A binder for this site on polyketide cyclase has to satisfy two kinds of chemistry at once. The mostly helical surface offers leucines and alanines that can be shielded from water, but close by lie glutamines and a mixture of acidic and basic side chains, where a charge that suits one residue may repel its neighbor.

Target sequence: MVSSPELLYTQQVRTYLKELERGDVAAICALFAPDAQIFSPFLGWMQAAPFFAKVSEASGESTITPIDICVSTTGARRATGYFIYDWVLKDGSAVRFECVDVFEFDANGLVERMIIVYDTYPIRSTVGDKYA

Starting minibinder, 73 residues: SLVDRLADELAEKVRAWGREKGAEELARVLLVMVGTFRRAAAGASPAEVRRYLREAKEEIREFARENGFSINL

Predicted structure:
């Protein structure tokens, strides 16, 4: 049987993916601790609120296709979300990539760190300066 | 505030349900979801607060259902 913390972590990842697709920054940020840190390949480390504001500013309409959610086998407060991101940028350009987000939770069930993992090589020329 | 009053009411329903069903561990998870509603709705207009509340209730019901329970909110 999946433990109560693992049930919470999988639910929080499901909510994250739904709200990311909707682009509801307040609902996304409600999942994160106030000082939570996000790593992304193009932006490096940022605090969550400015990170998601920047994503929202750069984004048009996007689609998230969830593939799977996994929880840590080590007892760590960690889960992953694996999904396909069809990201449409404000200039009308579009990129599609498979993404794994690694979520680390604090003792209160808030995300304190998220690491975004994907292969930048196929999309580097399309996305590179879009956040600039 | 409206958000705090609604969150407190929802939390009390969840706690009472957990005691009634002997599902206190699951209720602790649901209370984290109530906390998420409170944070998402903080500073929102009354119309948005009610939207966030409806969504939180639906997520709580679905989570309980997936774990073999029903909850009346």
């Amino acid at each position: 049987m999946v433990s109560s913390p693992e049930l919470l972590y999988t639910q929080q990842v499901r909510t994250y993916l739904k709200e990311l697709e909707r682009g509801d920054v307040a609902a996304i940020c409600a999942l994160f601790a106030p000082d939570a840190q996000i790593f992304s390949p193009f932006l490096g480390w940022m605090q969550a609120a400015p990170f998601f504001a920047k994503v929202s500013e750069a984004s048009g309409e996007s689609t998230i296709t969830p593939i799977d959610i996994c929880v840590s086998t080590t007892g760590a407060r960690r889960a992953t979300g694996y999904f396909i991101y069809d990201w449409v940028l404000k200039d009308g350009s579009a990129v599609r990539f498979e993404c794994v987000d690694v979520f680390e939770f604090d003792a209160n069930g808030l995300v304190e760190r998220m690491i975004i993992v994907y292969d930048t090589y196929p999309i580097r020329s399309t996305v590179g300066d879009k956040y600039a | 505030s409206l958000v705090d009053r609604l969150a407190d009411e929802l939390a009390e329903k969840v706690r009472a349900w957990g005691r009634e069903k002997g599902a206190e561990e699951l209720a602790r998870v649901l209370l984290v979801m109530v906390g998420t509603f409170r944070r998402a709705a903080a500073g929102a207009s009354p119309a948005e607060v009610r939207r966030y509340l409806r969504e939180a209730k639906e997520e709580i019901r679905e989570f309980a259902r997936e774990n073999g329970f029903s909850i009346n909110l």

The binder meets the target with its second and third helices. Each design below is made from, and compared with, the best so far, called the incumbent. All structures and binding effects here are computed predictions, not experimental measurements.

Q: In the starting binder, A40 on helix 2 rests against target A27, and Y52 on helix 3 contacts and hydrogen-bonds to target D24. What do A40->I and Y52->Q do?

A: They are predicted to diminish binding greatly, and the binder can no longer be placed reliably. Branched isoleucine may crowd the alanine's space, while glutamine gives up the ring that lay against target D24. Either could be responsible.

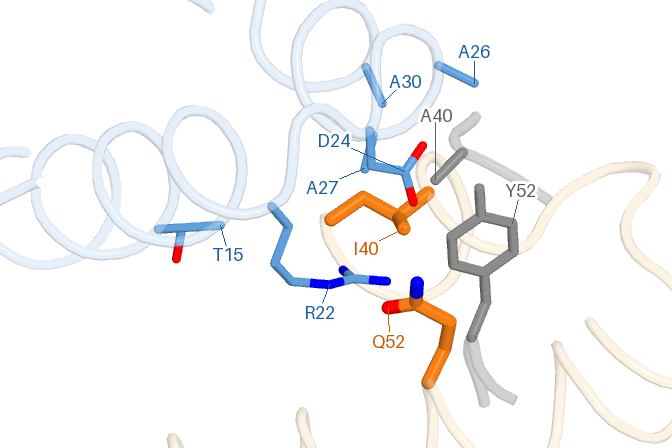
A40->I and Y52->Q near target D24, A26 and A27, with old side chains gray, new ones orange and target residues blue. Only one of the repeated predictions is pictured each time, with dashes for its possible hydrogen bonds; the description keeps to bonds found in a majority of the models.

Q: On binder helix 2, V29 touches target S4 and L8, and T36 touches target A30. How do V29->F and T36->M fare?

A: This pair is predicted to diminish binding. F29 additionally reaches target P5, and M36 reaches target Q12 and L31. Helix 3 gains contacts too, but binder E25 loses its hydrogen bond to target S4, and binder V32 leaves target L8. The larger side chains may displace helix 2 from a better fit.

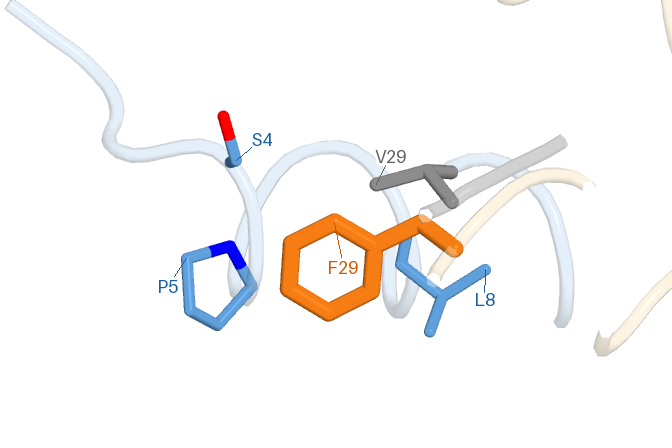
V29->F beside target S4, P5 and L8.

Q: Binder A40 sits against target A27, while R51 on helix 3 forms a salt bridge with target D24 near the positive target R22. What follows from A40->L and R51->F?

A: The mutations are predicted to diminish binding sharply, leaving no dependable model of the complex. Bulk at position 40 is again a suspect, although phenylalanine also removes a salt bridge.

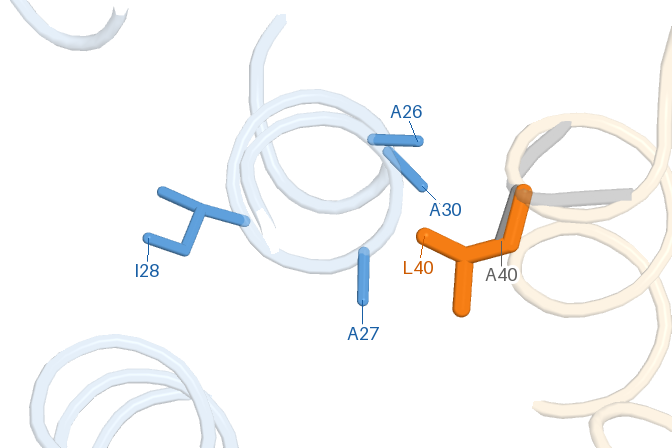
A40->L, overlaid on the incumbent's pose, near target A26, A27 and A30.

Q: R19 on binder helix 1 has no lasting target contact, and binder Y52 hydrogen-bonds to target D24. What about R19->A with Y52->R?

A: Together they are predicted to boost binding, and this design becomes the incumbent. R52 takes over the salt bridge to target D24 from binder R51, and binder E55 no longer lies close to the like-charged target E19. Arginine plausibly suits the aspartate by offering positive charge as well as hydrogen bonds, though an indirect contribution from R19->A cannot be excluded.

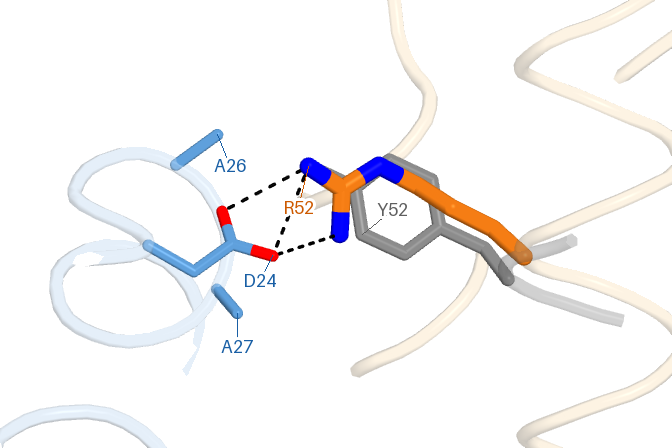
Y52->R beside target D24, A26 and A27.

Q: On binder helix 2, E25 now only grazes target S4, while R39 lies against target A30 and hydrogen-bonds to its backbone. What happens with E25->N and R39->E?

A: Binding is predicted to diminish greatly, and no trustworthy pose emerges. A likely cause is that glutamate cannot replace arginine as a hydrogen-bond donor to a backbone carbonyl, but the mutations are not tested separately.

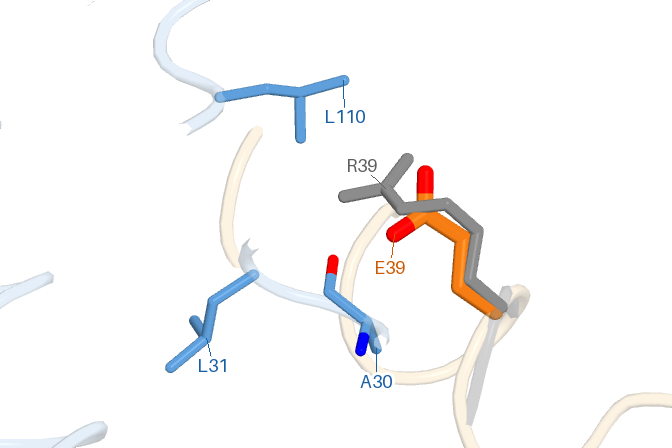
R39->E, overlaid on the incumbent's pose, near target A30, L31 and L110.

Q: Binder L26 on helix 2 and N67 on helix 3 each brush target L7. What is the effect of L26->V and N67->Q?

A: They are predicted to boost binding, and both carry forward in the new incumbent. V26 makes no steady target contact and Q67 still only brushes target L7, so their own contacts do not explain the gain. Elsewhere, binder E66 forms a salt bridge with target R14, binder R51 moves away from target R22, and binder F63 loses its packing against target L7. A small repositioning may improve the charge pairing.

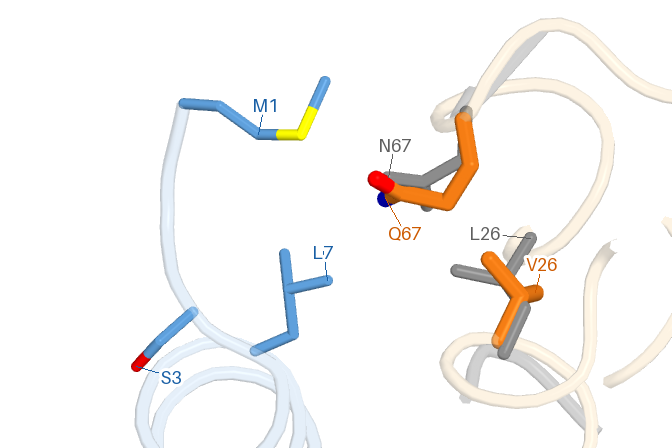
N67->Q and L26->V near target M1, S3 and L7.

Q: Binder E25 rests on target S4, which R28, a turn along helix 2, only skims. How does a design with E25->D and R28->Y compare?

A: Predicted binding is about the same, so the incumbent stays. D25 hydrogen-bonds to target S4 and Y28 lies against target L8, but binder R51 returns close to target R22. That repulsion may offset the additions, or they may simply be worth little.

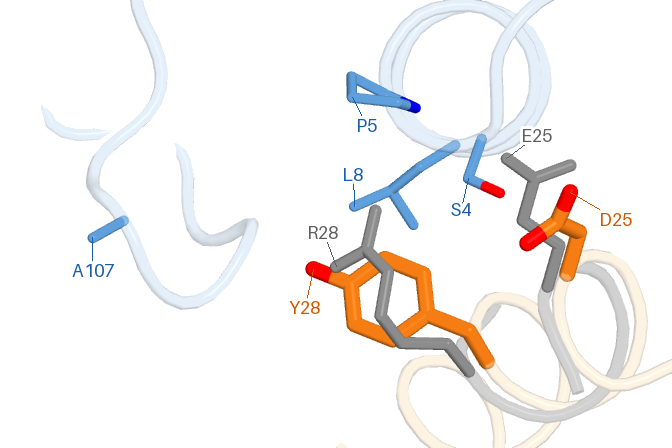
E25->D and R28->Y near target S4, P5 and L8.

Q: Binder A40 lightly touches target A26, A27 and A30, and binder R52 pairs with target D24. What comes of A40->E and R52->V?

A: This combination is predicted to diminish binding severely. E40 settles against target A26 and A27 but brings its negative charge near target D24, while V52 has no stable contact. The aspartate thus trades a positive partner for a repelling neighbor, which probably outweighs the added packing.

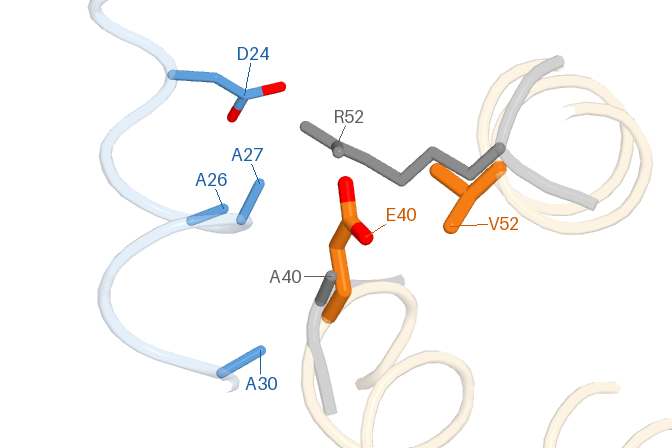
A40->E and R52->V around target D24, A26, A27 and A30.

Q: Binder T36 and R39 both contact target A30, with R39 also bonding to its backbone and touching target L110. Suppose they become T36->F and R39->L?

A: The pair is predicted to diminish binding greatly, with no reliable bound arrangement. Leucine cannot make arginine's side-chain hydrogen bond, and phenylalanine may be too large at position 36. A nonpolar patch does not necessarily reward more nonpolar partners.

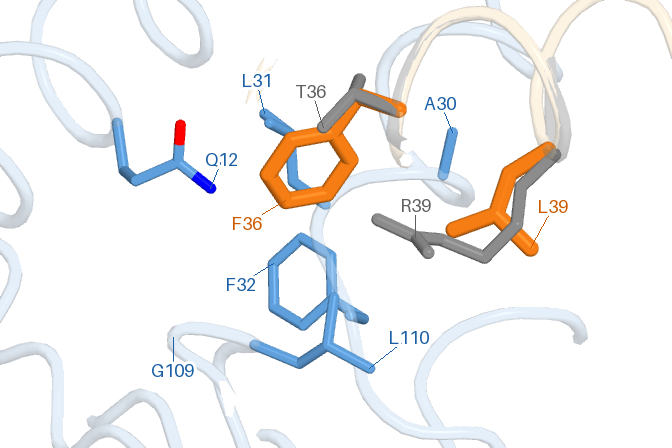
R39->L and T36->F, overlaid on the incumbent's pose, near target A30, L31 and L110.

Q: On helix 2, binder E25 contacts target S4 and binder V32 contacts target L8. What do E25->D and V32->N change?

A: They leave predicted binding essentially unchanged and are not kept. N32 stays against target L8 and hydrogen-bonds to target Q12, while D25 only grazes target S4. Binder V29 replaces binder M33 against target Q11. The new hydrogen bond may do little more than repay the cost of taking polar groups out of water.

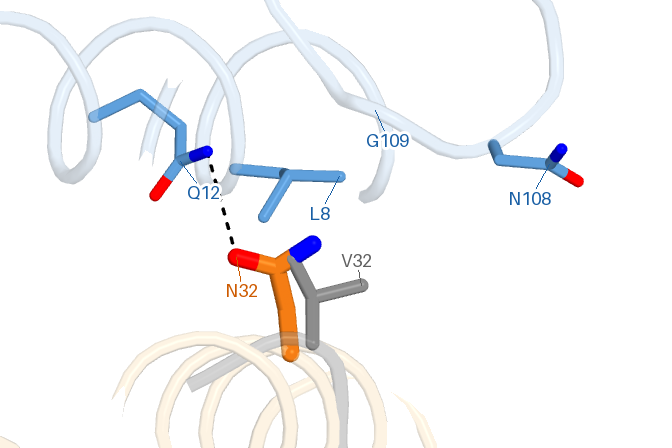
V32->N beside target L8, Q12 and N108.

Q: On binder helix 3, E59 forms a salt bridge with target K18 near the acidic target E19, and F63 leans on target Q11. How do E59->H and F63->Y turn out?

A: They are predicted to diminish binding. H59 loses the salt bridge and just reaches target E19. Y63 keeps its contact with target Q11, but binder M33 loses its own. The attraction to lysine may have outweighed the neighboring repulsion, or tyrosine's hydroxyl may fit poorly.

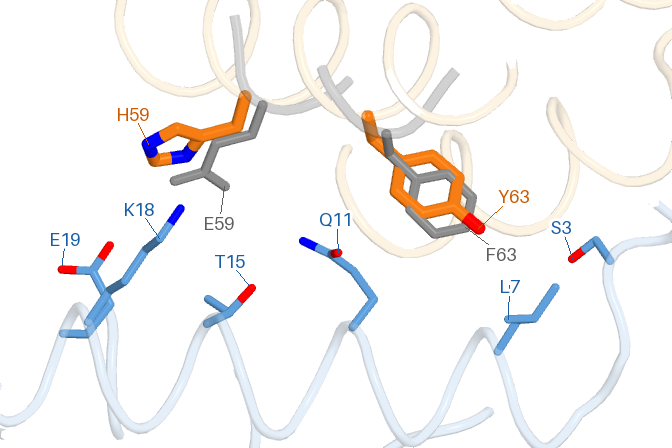
F63->Y and E59->H near target Q11, K18 and E19.

Q: Binder R52 and E66 form salt bridges with target D24 and R14, respectively. What results from R52->P and E66->Q?

A: Binding is predicted to diminish steeply. P52 makes no lasting target contact, and Q66 scarcely reaches target R14. Losing both charge pairs is the probable cause, and proline, which lacks a backbone amide hydrogen, may also distort helix 3.

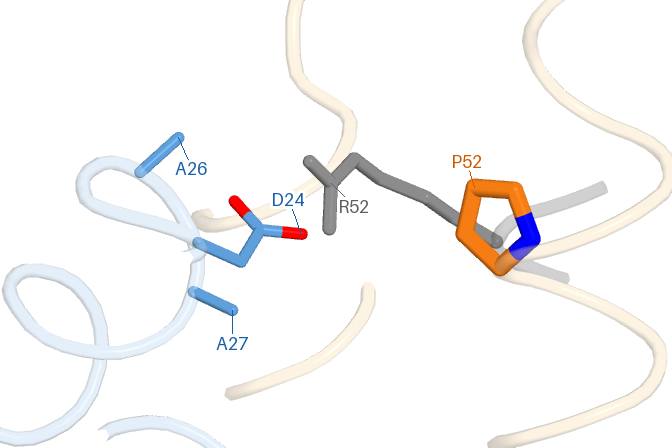
R52->P near target D24, A26 and A27.

Q: Binder R28 makes glancing contact with target S4, as binder Q67 does with target L7. What about R28->S and Q67->N?

A: No appreciable change in binding is predicted, and the incumbent stands. S28 skims target M1, V2 and S3, while N67 still grazes target L7. Since this restores the original asparagine, it hints that L26->V mattered more in the earlier gain, although the mutation at position 28 clouds the comparison.

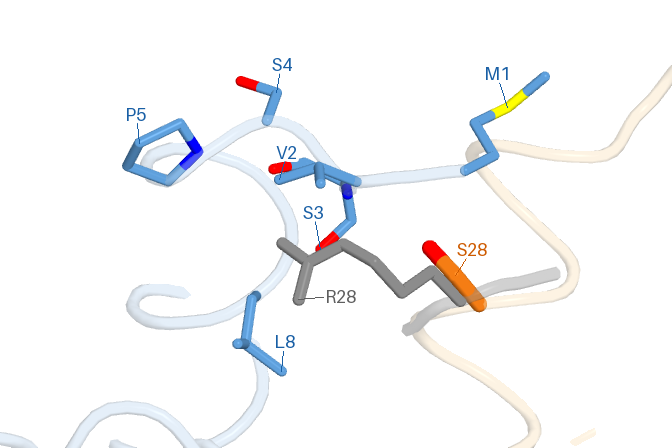
R28->S near target M1, V2, S3 and S4.

Q: On helix 3, binder E55 pairs with target R22 and binder F63 rests against target Q11. What happens with E55->G and F63->Y?

A: These mutations are predicted to diminish binding. G55 loses touch with the target, while Y63 remains on target Q11 and binder E25 gains a hydrogen bond to target S4. Glycine removes a salt bridge and may loosen the helix. However, both designs containing Y63 fall behind, so tyrosine could share the blame.

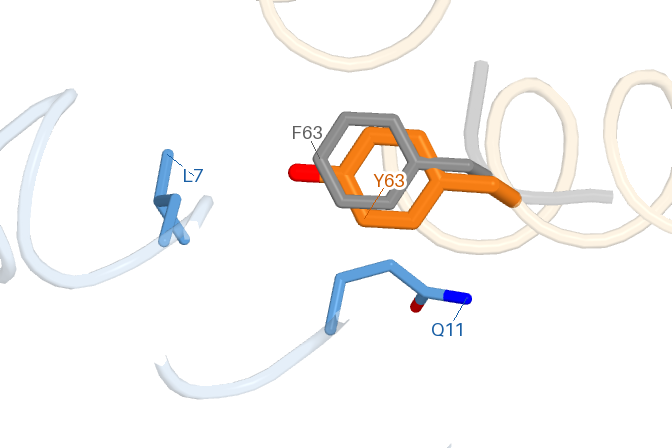
F63->Y beside target L7 and Q11.

Q: Binder E25 touches target S4, and binder R39 bonds to the backbone of target A30 while contacting target L110. How do E25->T and R39->S fare?

A: They are predicted to diminish binding by a wide margin. T25 only brushes target S4 and L7. S39 still touches target A30, but the backbone bond and the contact with target L110 are gone. Serine is probably too short to do arginine's job, though T25 may contribute.

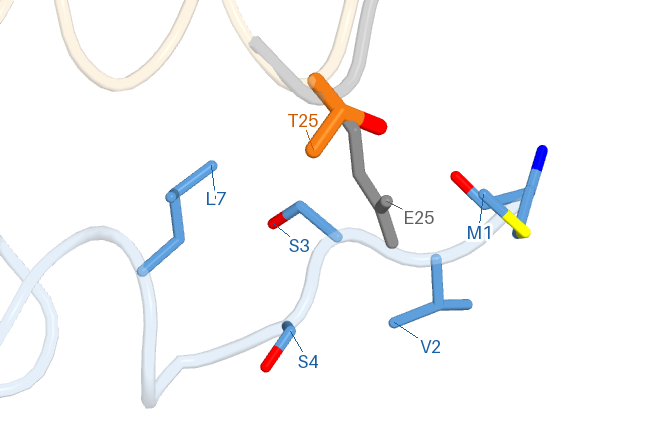
E25->T near target S3, S4 and L7.

Q: A16 on binder helix 1 makes no steady target contact, and binder V32 lies against target L8. What is the result of A16->R with V32->N?

A: Predicted binding holds roughly level, and neither mutation is adopted. R16 stays off the interface. N32 again keeps target L8 and hydrogen-bonds to target Q12, as binder V29 takes over target Q11 from binder M33. The repeat suggests that valine and asparagine are about an even trade here.

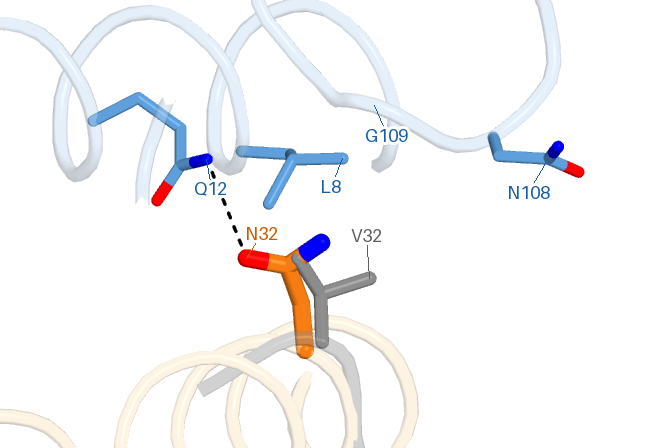
V32->N with target L8, Q12, N108 and G109.

Q: Binder M33 on helix 2 lies against target Q11, whereas V49 on helix 3 has no regular target contact. What do M33->Q and V49->I do?

A: The prediction is for much the same binding, so the incumbent remains. Q33 only grazes target Q11, I49 stays out of contact, and binder F63 regains target L7. The methionine contact seems either dispensable or compensated by that packing.

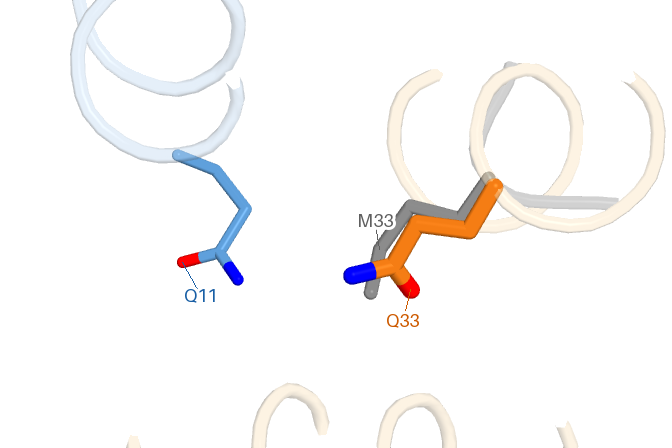
M33->Q beside target Q11.

Q: Binder R39 engages the backbone of target A30 and touches target L110, while binder R52 pairs with target D24. What follows from R39->K and R52->E?

A: They are predicted to diminish binding drastically, and the complex cannot be modelled with confidence. E52 would set a negative charge against the target's aspartate. Lysine keeps the charge at position 39 but lacks arginine's flat, hydrogen-bonding guanidinium group, which may add to the loss.

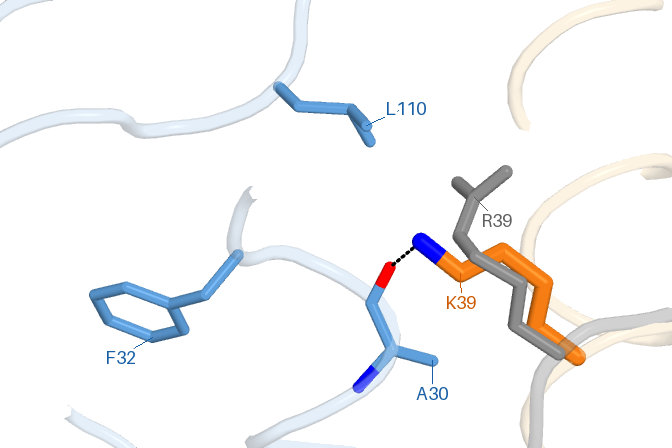
R39->K near target A30, F32 and L110.

The best design overall carries R19->A, L26->V, Y52->R and N67->Q. Together these mutations are predicted to boost binding greatly over the start, and the interface is modelled with confidence.

Final sequence: SLVDRLADELAEKVRAWGAEKGAEEVARVLLVMVGTFRRAAAGASPAEVRRRLREAKEEIREFAREQGFSINL

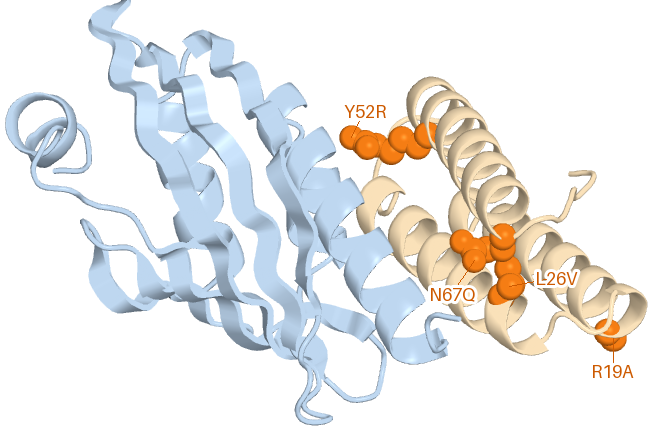
The final complex, with the target pale blue, the binder pale orange and the mutated side chains as orange spheres.

For this target, the predictions favor a binder whose helix 3 presents complementary charges: R52 for target D24, E55 for target R22, E59 for target K18 and E66 for target R14. On helix 2 they favor arginine at position 39, long enough to bond to the backbone of target A30 while touching target L110. Every design that replaces binder R39 or R52 has far weaker predicted binding, although each also carries another mutation.

Around these, the predictions favor compact binder residues: V29 against target L7 and L8, T36 against target A30, and alanine at position 40. Phenylalanine appears a safer choice than tyrosine at binder position 63, over target Q11. Binder positions 25, 28, 32 and 33 accept some substitutions without a predicted gain. The changes to avoid appear to be added bulk at positions 29, 36 and 40, negative charge near target D24, and proline or glycine in place of the charged residues of helix 3.